The target was a helix-turn-helix transcriptional regulator from Corynebacterium, or possibly one domain of it: MNTLYSPGAIPVFELRHRVRLAREHASLSQGELAEASGLSRPGIAKIEQGSTKPRRTTLLLIALATGVDSYWLETGESPKTNAFRAPHPPDEHTS

The starting binder was a nanobody of 118 residues: QVQLVESGGGLVQAGGSLRLSCVVSGSVPDNVVNGWYRQAPGKQRELVAAITSGGTPLYVDSVKGRFTISKDNAKKTVYLQMNSLKPEDTADYFCNLLDPDYDDPDVWGQGTQVTVSS

The two are predicted to dock like this:
């Protein structure tokens, strides 16, 4: 047996991680996002730390300021998301 | 403590224009964002436009280029100029102040109905 594998938990992105990802996607500091969105820098920091539960409107302002999709930011799902199912069949590549 | 009164709605043909007004009274914190929302029958209330305390306008894609949000601080009034209206813009329109730094409840006015006929 030459396969090496260590089973373990697969962490999921929480809202706080998606907000940080949105900001970094736009190449913004927390201060720059605050200015672009009308939010305070401490408010953004609290959201990214998970210590504040932002309202939907607050997330929409972040999405508009960063250019990310607001449905994804709020939910972690892609727009028009397929239901989560078993992996695609191995023969989907047709090149 | 804060009151919001919307006006300017009505019936208009597709392609037409309306200007909504939101008069804000009471004690308004300096750092709030002003927003316009809409709610069509059977749907969730959704943001259509916002203007930051610094005056930066933000729009959802479905209204960008057609709607303009502005404010007049002397009159304590937030406006939504709606041009090139479509039947899908038919909804009750609401303004709101929000403090994005806190979990306080949003303050809502009674709304103003916009109906766009085809």
């Amino acid at each position: 047996m030459n396969t090496l594998y260590s089973p373990g938990a697969i962490p999921v992105f929480e809202l706080r991680h998606r907000v940080r990802l949105a900001r970094e996607h736009a190449s913004l500091s927390q201060g720059e996002l605050a200015e672009a969105s009308g939010l305070s820098r401490p408010g953004i920091a609290k959201i990214e730390q998970g210590s504040t539960k932002p309202r939907r409107t607050t997330l929409l302002l972040i999405a508009l300021a960063t250019g990310v999709d607001s449905y994804w930011l709020e939910t972690g799902e892609s727009p028009k998301t397929n239901a989560f199912r078993a992996p695609h069949p191995p023969d989907e590549h047709t090149s | 403590q804060v009151q919001l009164v919307e006006s300017g709605g009505g019936l208009v043909q597709a392609g037409g224009s309306l200007r909504l007004s939101c008069v804000v009274s009471g004690s308004v914190p300096d750092n709030v964002v002003n927003g316009w929302y809409r709610q069509a029958p059977g749907k969730q209330r959704e943001l259509v436009a916002a203007i930051t305390s610094g005056g930066t306008p933000l729009y959802v894609d479905s209204v960008k280029g057609r709607f303009t949000i502005s404010k007049d601080n002397a009159k304590k009034t937030v406006y939504l100029q709606m041009n090139s209206l479509k039947p899908e813009d038919t909804a009750d329109y609401f303004c709101n102040l929000l403090d994005p730094d806190y979990d306080d409840p949003d303050v809502w006015g009674q709304g103003t109905q916009v109906t766009v006929s085809s």

In the starting model, the site comprised a target loop carrying G38 and L39 and a largely nonpolar helix face formed by T57, L60, L61 and L64. The nanobody covered it with V33 from CDR1, T52 and L58 from CDR2, L98 and P100 from CDR3, and framework residues Y37 and L47. Numbering runs sequentially along each chain and follows no antibody scheme. All structures and binding effects here were predicted by computer, and none was measured at the bench.

Each variant was built on and compared with the best design so far, called the template.

## Variant 1: L58→W/Y102→W

The first variant put two tryptophans into the binder. L58 had rested against target L64, while Y102 had no stable contact. The pair ranked worse than the template, and the model could not place the binder reliably. An indole may have been too bulky beside the target helix, although this variant could not separate the two substitutions.

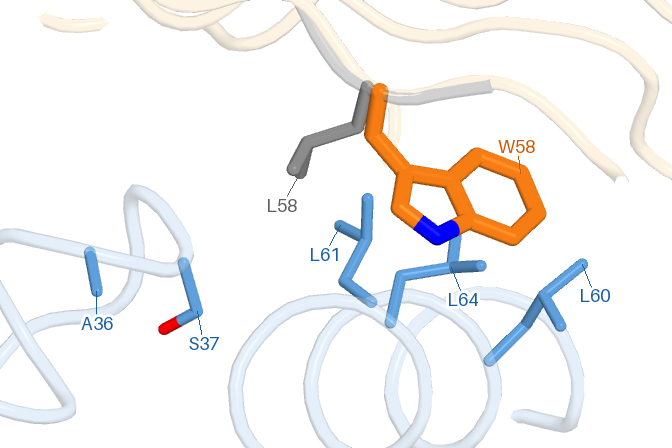
L58→W is overlaid on the earlier pose, with the old side chain in gray, the new one in orange, and target A36, S37, L60, L61 and L64 in blue. Dashes in these pictures mark polar contacts in a single prediction; the discussion ignores those that don't recur across predictions.

## Variant 2: D104→E/D106→G

Two CDR3 aspartates were replaced, neither of which had consistently touched the target. The ranking was essentially unchanged, so the template stayed. Binder E104 formed a salt bridge with target R56, binder D101 gained a backbone hydrogen bond to target R55, and G106 found no partner. Exposed polar contacts may have repaid little more than the cost of displacing water.

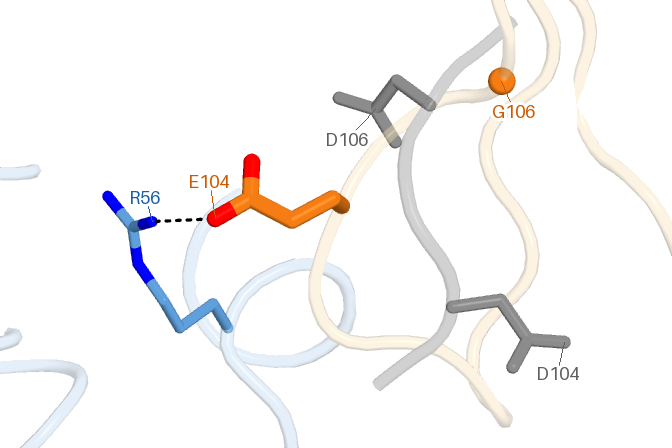
D104→E/D106→G is shown with target R56, the old binder overlaid on the new pose.

## Variant 3: D106→E

Binder D106, which had no lasting partner, was lengthened by one methylene with its charge intact. The predicted effect was neutral. Glutamate did not engage the target either, which probably explained the lack of change.

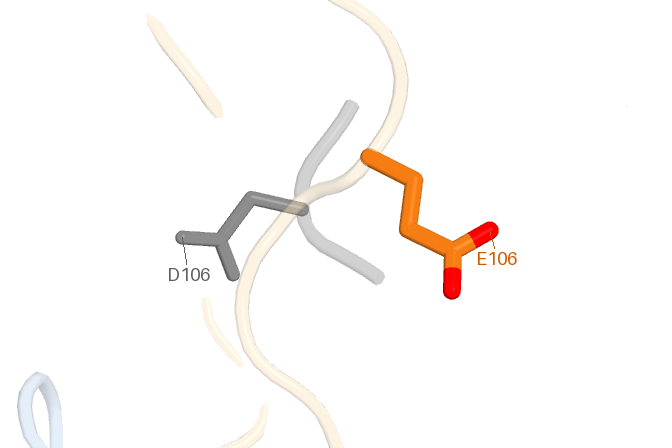
D106→E is shown with the old binder overlaid on the new pose and no target residue near enough to draw.

## Variant 4: L58→F

Phenylalanine replaced the binder leucine that lay against target L64. This variant underperformed in silico and yielded no trustworthy pose. A rigid, flat ring presumably fitted the helix surface less well than leucine, despite being hydrophobic too.

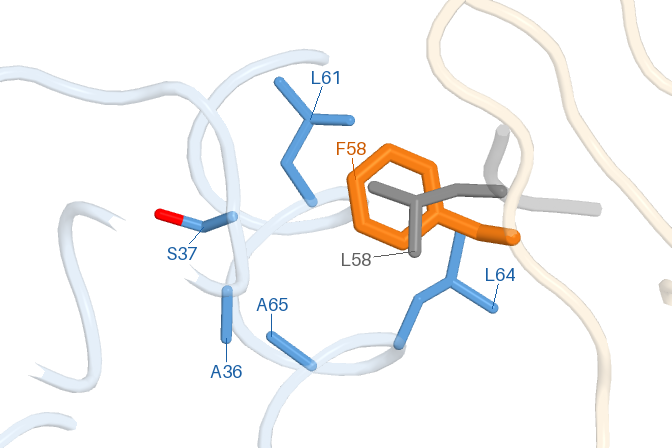
L58→F is shown among target A36, S37, L61, L64 and A65.

## Variant 5: T56→V/D103→T

In the binder, T56 had grazed target A36, and D103 had grazed target R55. Replacing both gave a design that ranked better and became the template.

V56 lightly touched target E35 and A36, while T103 had no stable contact. Elsewhere, binder T52 now met target S37, and binder Y102 met target T58. Removing a hydroxyl and a charge may have let the loops settle closer, but neither substitution could be credited alone.

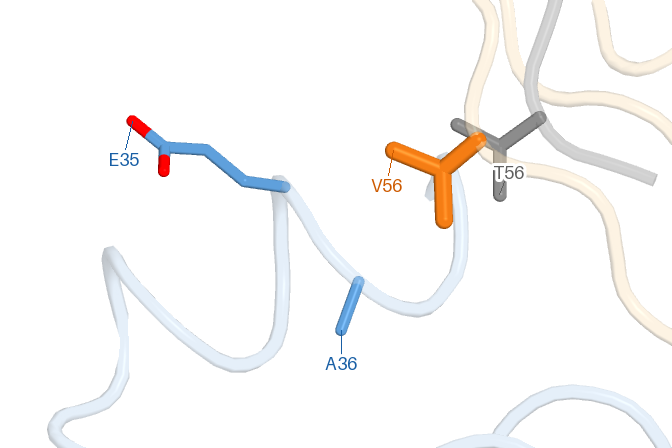
T56→V is shown beside target E35 and A36.

## Variant 6: T52→A

Binder T52, nestled against target S37 and G38, was trimmed to alanine. The predicted effect was strongly negative, and the binder's placement became uncertain. Glycine leaves the target backbone open to close approach, and threonine probably filled that space in a way alanine could not.

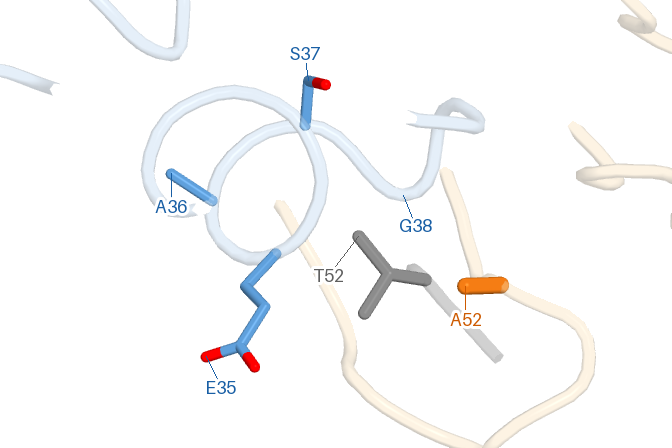
T52→A is shown with target E35, A36, S37 and G38.

## Variant 7: D101→T

Threonine took the place of binder D101, which had been hydrogen-bonded to target S40. The variant scored far below the template, with no dependable pose. A carboxylate is a good acceptor for a serine hydroxyl, and the neutral, branched threonine likely could not reproduce that interaction.

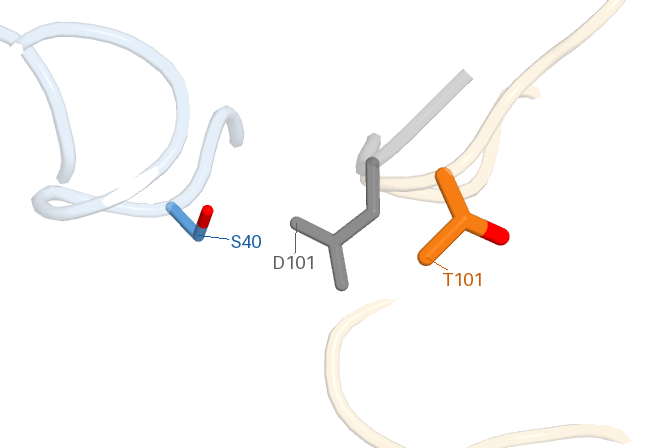
D101→T is overlaid on the earlier pose beside target S40.

## Variant 8: L98→M

Binder L98, which leaned on target T57, became methionine. This substitution was expected to enhance affinity greatly, and it was carried forward.

M98 made only glancing contacts with target R55, T57 and L61, too light to explain so large a gain. Its flexible, unbranched chain may have let CDR3 seat differently. Consistent with that, binder D106 formed a salt bridge with target R55 in the new template.

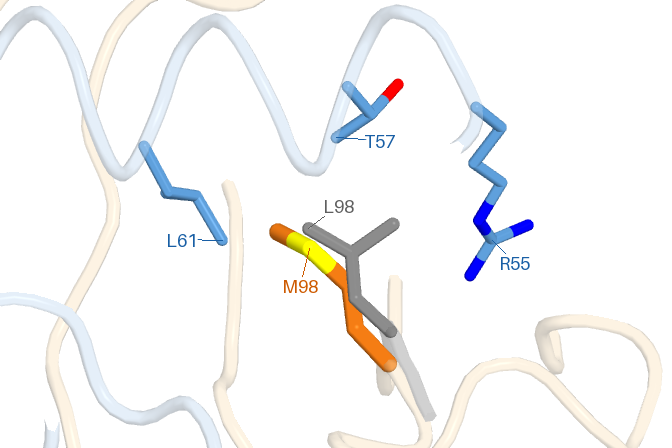
L98→M is shown with target R55, T57 and L61.

## Variant 9: L58→W

Tryptophan was now tried alone at binder position 58, where leucine touched target S37, L64 and A65. It ranked far worse, and no reliable complex emerged. Together with the phenylalanine result, this suggested that the space beside the helix could not take an aromatic ring.

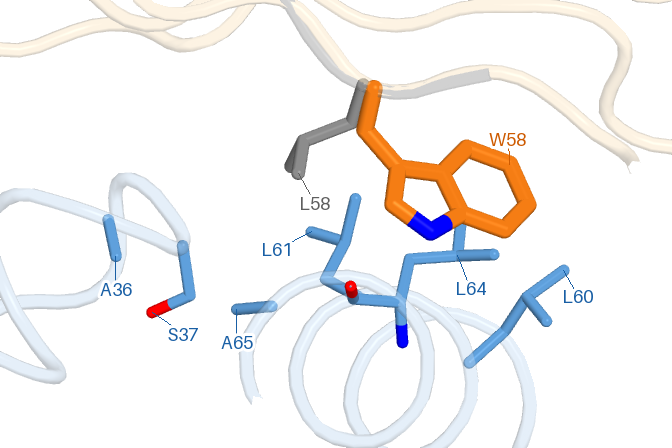
L58→W is overlaid on the earlier pose among target A36, S37, L60, L61, L64 and A65.

## Variant 10: D106→E

Glutamate returned to binder position 106, where aspartate was now paired with target R55. The predicted effect was negative. E106 held no stable contact, although binder V33 picked up target L61. A substitution that had once been neutral now removed a salt bridge, suggesting that side-chain length mattered as well as charge in this template.

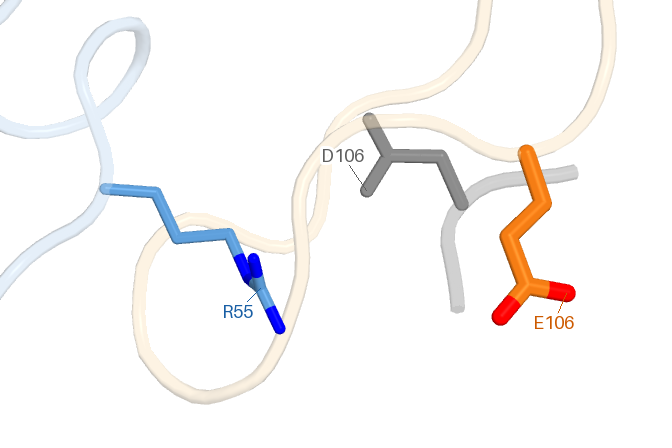
D106→E is shown beside target R55.

## Variant 11: Y59→M/D101→H

Binder Y59 had only brushed target L64, whereas D101 had its hydrogen bond to target S40. Substituting both was expected to reduce affinity sharply.

M59 still brushed L64, but H101 lost hold of the target. New contacts from binder V33 to target L61 and from binder L47 to target L64 did not compensate. The missing S40 bond was the likelier cause, given variant 7, though M59 could have contributed.

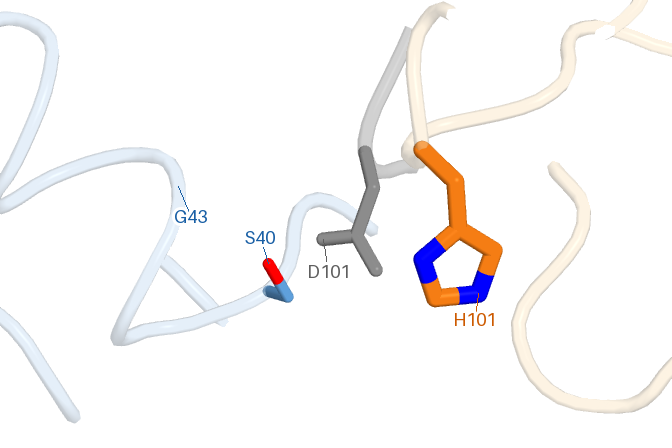
D101→H is shown with target S40 and G43.

## Variant 12: D106→N

Asparagine kept the approximate shape of binder D106 while removing the charge that paired with target R55. The variant scored below the template. N106 had no persistent partner, and binder V33 again gained target L61. A neutral amide apparently could not stand in for the carboxylate here.

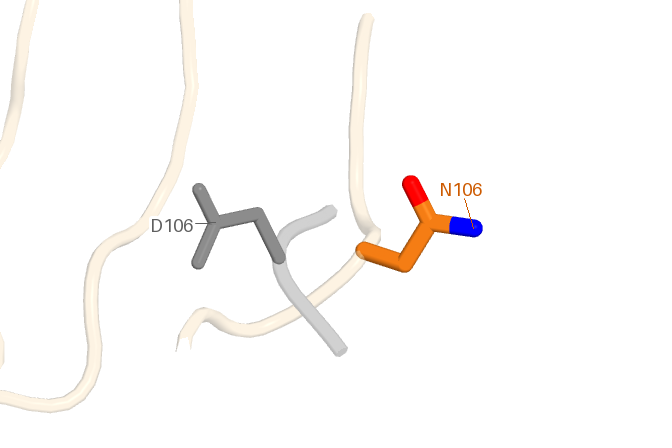
D106→N is shown with the old binder overlaid on the new pose and no target residue within drawing range.

## Variant 13: D106→Y

The same binder aspartate, the partner of target R55, was next exchanged for tyrosine. This variant underperformed heavily in silico. Y106 did not engage the target, and the binder changed position. That movement, added to the lost salt bridge, may have explained the larger penalty.

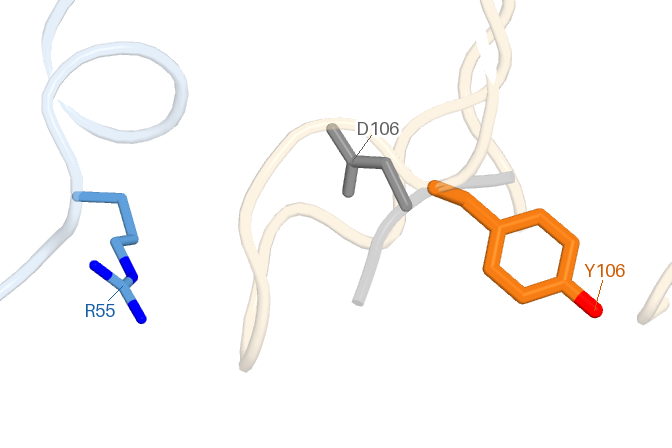
D106→Y is shown near target R55.

## Variant 14: Y102→T

Binder Y102, in faint contact with the target's T52 and T58, was reduced to threonine. The variant outperformed the template in silico and replaced it.

T102 made a backbone hydrogen bond to target R55. Binder P100 settled against target T58 and formed a backbone hydrogen bond to it, while binder V33 gained target L61. Removing a large, little-used ring probably let the CDR3 main chain approach the target more closely.

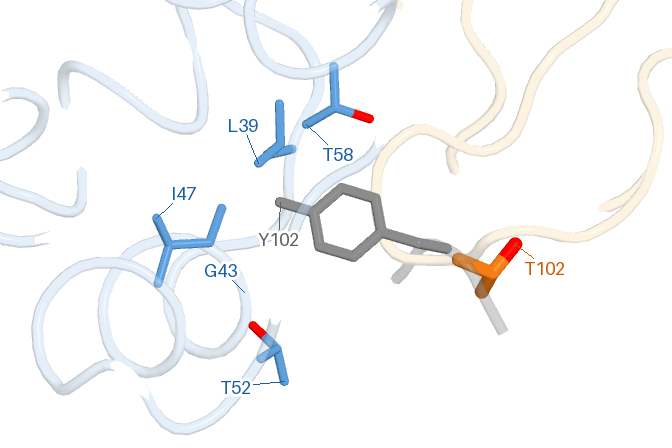
Y102→T is shown with target L39, G43, I47, T52 and T58.

## Variant 15: D101→W

By now, binder D101 lay against target L39 and S40 and was hydrogen-bonded to both the side chain and backbone of S40. Tryptophan in its place ranked far worse and left the pose unresolved. As with threonine and histidine, the likely problem was the loss of a compact acceptor suited to this loop, here compounded by bulk.

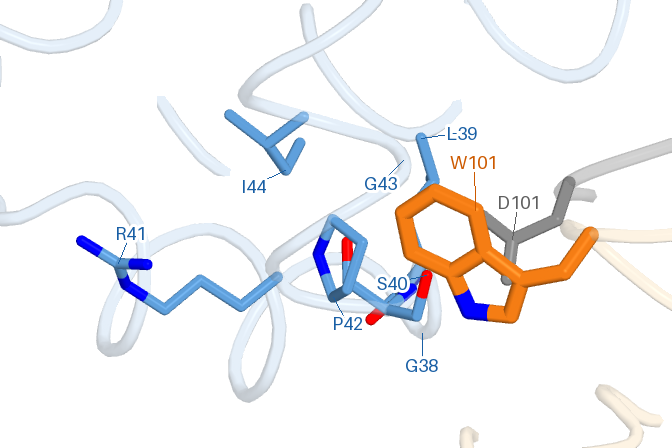
D101→W is overlaid on the earlier pose beside target residues G38 through I44.

## Variant 16: D106→F

Phenylalanine replaced binder D106, which still formed its salt bridge with target R55. The variant scored about level with the template and was not adopted.

F106 had no stable contact, and the interface rearranged. Binder P100 gained a main-chain hydrogen bond with the backbone of target S40, T102 gained a backbone hydrogen bond to target T58, and T103 met target T57. Meanwhile, binder V33 lost target L61, and M98 lost target T57 and L61. The gains may have offset the losses, making the salt bridge dispensable in this setting.

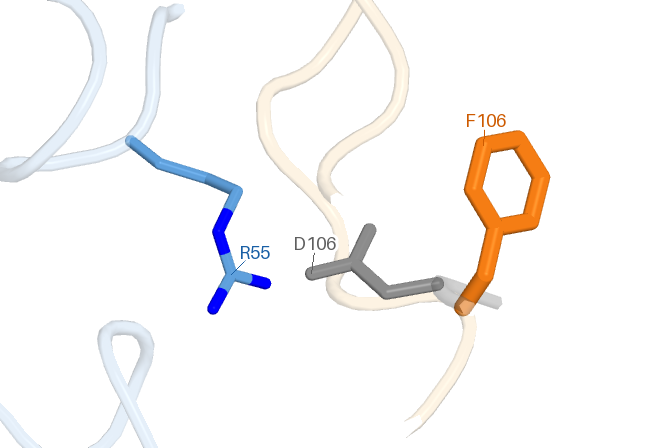
D106→F is shown next to target R55.

## Variant 17: L58→V

Binder L58, in contact with target L64 and A65, was shortened to valine. The predicted effect was large and negative.

V58 retained only L64, and the binder moved. Its M98 traded target L61 for R55, V33 left target G38, and P100 lost its backbone hydrogen bond to target T58. With aromatic rings seemingly too large and valine too short, this position appeared to need leucine's particular reach.

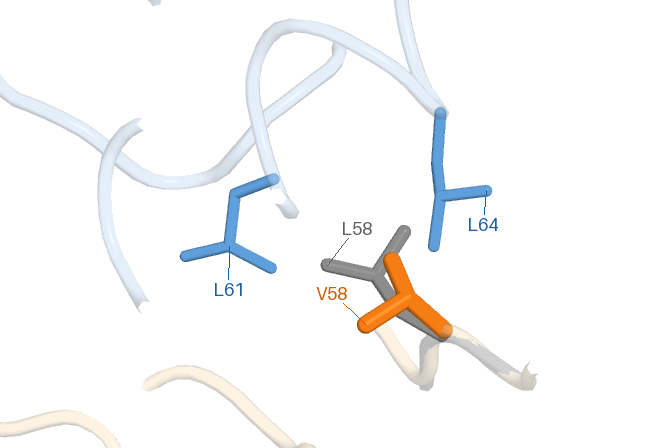
L58→V is shown with target L61 and L64, the old binder overlaid on the new pose.

## Variant 18: N31→T/T52→F

Both substitutions lay near target G38, which binder N31 skimmed and binder T52 pressed against. The variant scored far below the template.

T31 made no lasting contact, while F52 spread across target A36, S37 and G38 in an altered pose. Binder Y37 and D106 reached target T57, and L47 reached target L64. However, binder L58 lost target A65, M98 lost target T57, and P100 lost its hydrogen bond to target T58. The ring may have levered the binder out of place, though its effect was not isolated.

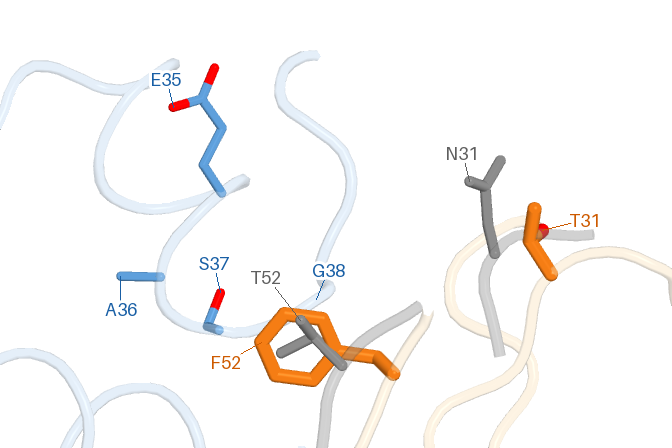
N31→T/T52→F is shown with target E35, A36, S37 and G38.

## Variant 19: P100→T

Threonine replaced binder P100, which sat against target L39, T58 and L61 and made a backbone hydrogen bond to T58. The substitution was expected to reduce affinity substantially.

T100 kept only L39. Binder D101 lost target L39 and its bond to the S40 backbone, and binder L58 lost target A65, although D106 gained packing and a hydrogen bond with target T57. Proline's ring probably supplied both a nonpolar surface and the rigidity that held D101 in position.

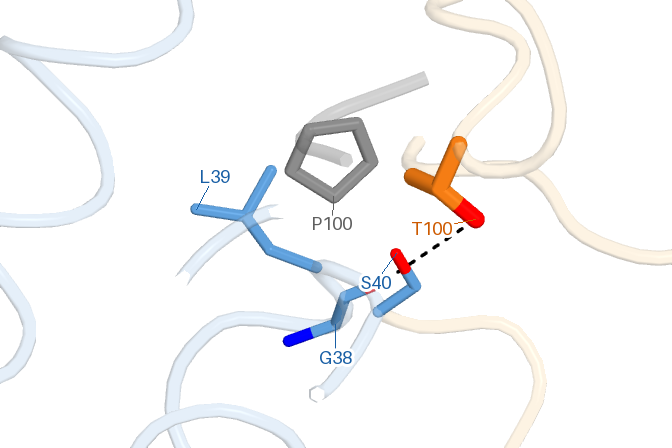
P100→T is shown with target G38, L39 and S40, the old binder overlaid on the new pose.

## The final design and what the predictions favored

The best design was variant 14, which carried T56→V/L98→M/Y102→T/D103→T relative to the start: QVQLVESGGGLVQAGGSLRLSCVVSGSVPDNVVNGWYRQAPGKQRELVAAITSGGVPLYVDSVKGRFTISKDNAKKTVYLQMNSLKPEDTADYFCNLMDPDTTDPDVWGQGTQVTVSS

It ranked far better than the starting nanobody, and its interface was predicted with confidence.

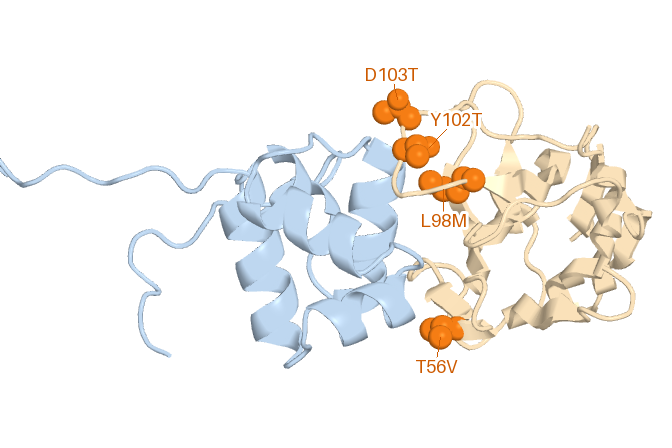
The whole final complex is shown with the target in pale blue, the binder in pale orange, and side chains that differ from the start as orange spheres.

Against the target's nonpolar helix face, the predictions favored closely fitted, nonaromatic side chains: binder V33 on target L61, L47 on target L60, and L58 on target L64 and A65. Flexible methionine at binder position 98, beside target T57 and L61, gave the largest predicted improvement. Near target A36 and G38, the preferred design kept threonine at position 52 and carried valine at 56, the latter tested only together with T103.

In CDR3, the predictions favored proline at 100 against target L39, T58 and L61, aspartate at 101 to bond with target S40, and threonine over tyrosine at 102. Target R55 was held by backbone hydrogen bonds from binder D99, T102 and D104, and by a salt bridge from D106. Aspartate was never bettered at 106, although its importance depended on the template.

The substitutions to avoid, according to the models, were aromatic rings or valine at binder position 58, alanine and possibly a bulky ring at 52, and replacements of P100 or D101. New contacts alone did not ensure a better ranking, and the favored changes left those closely fitted residues intact while adjusting their neighbours.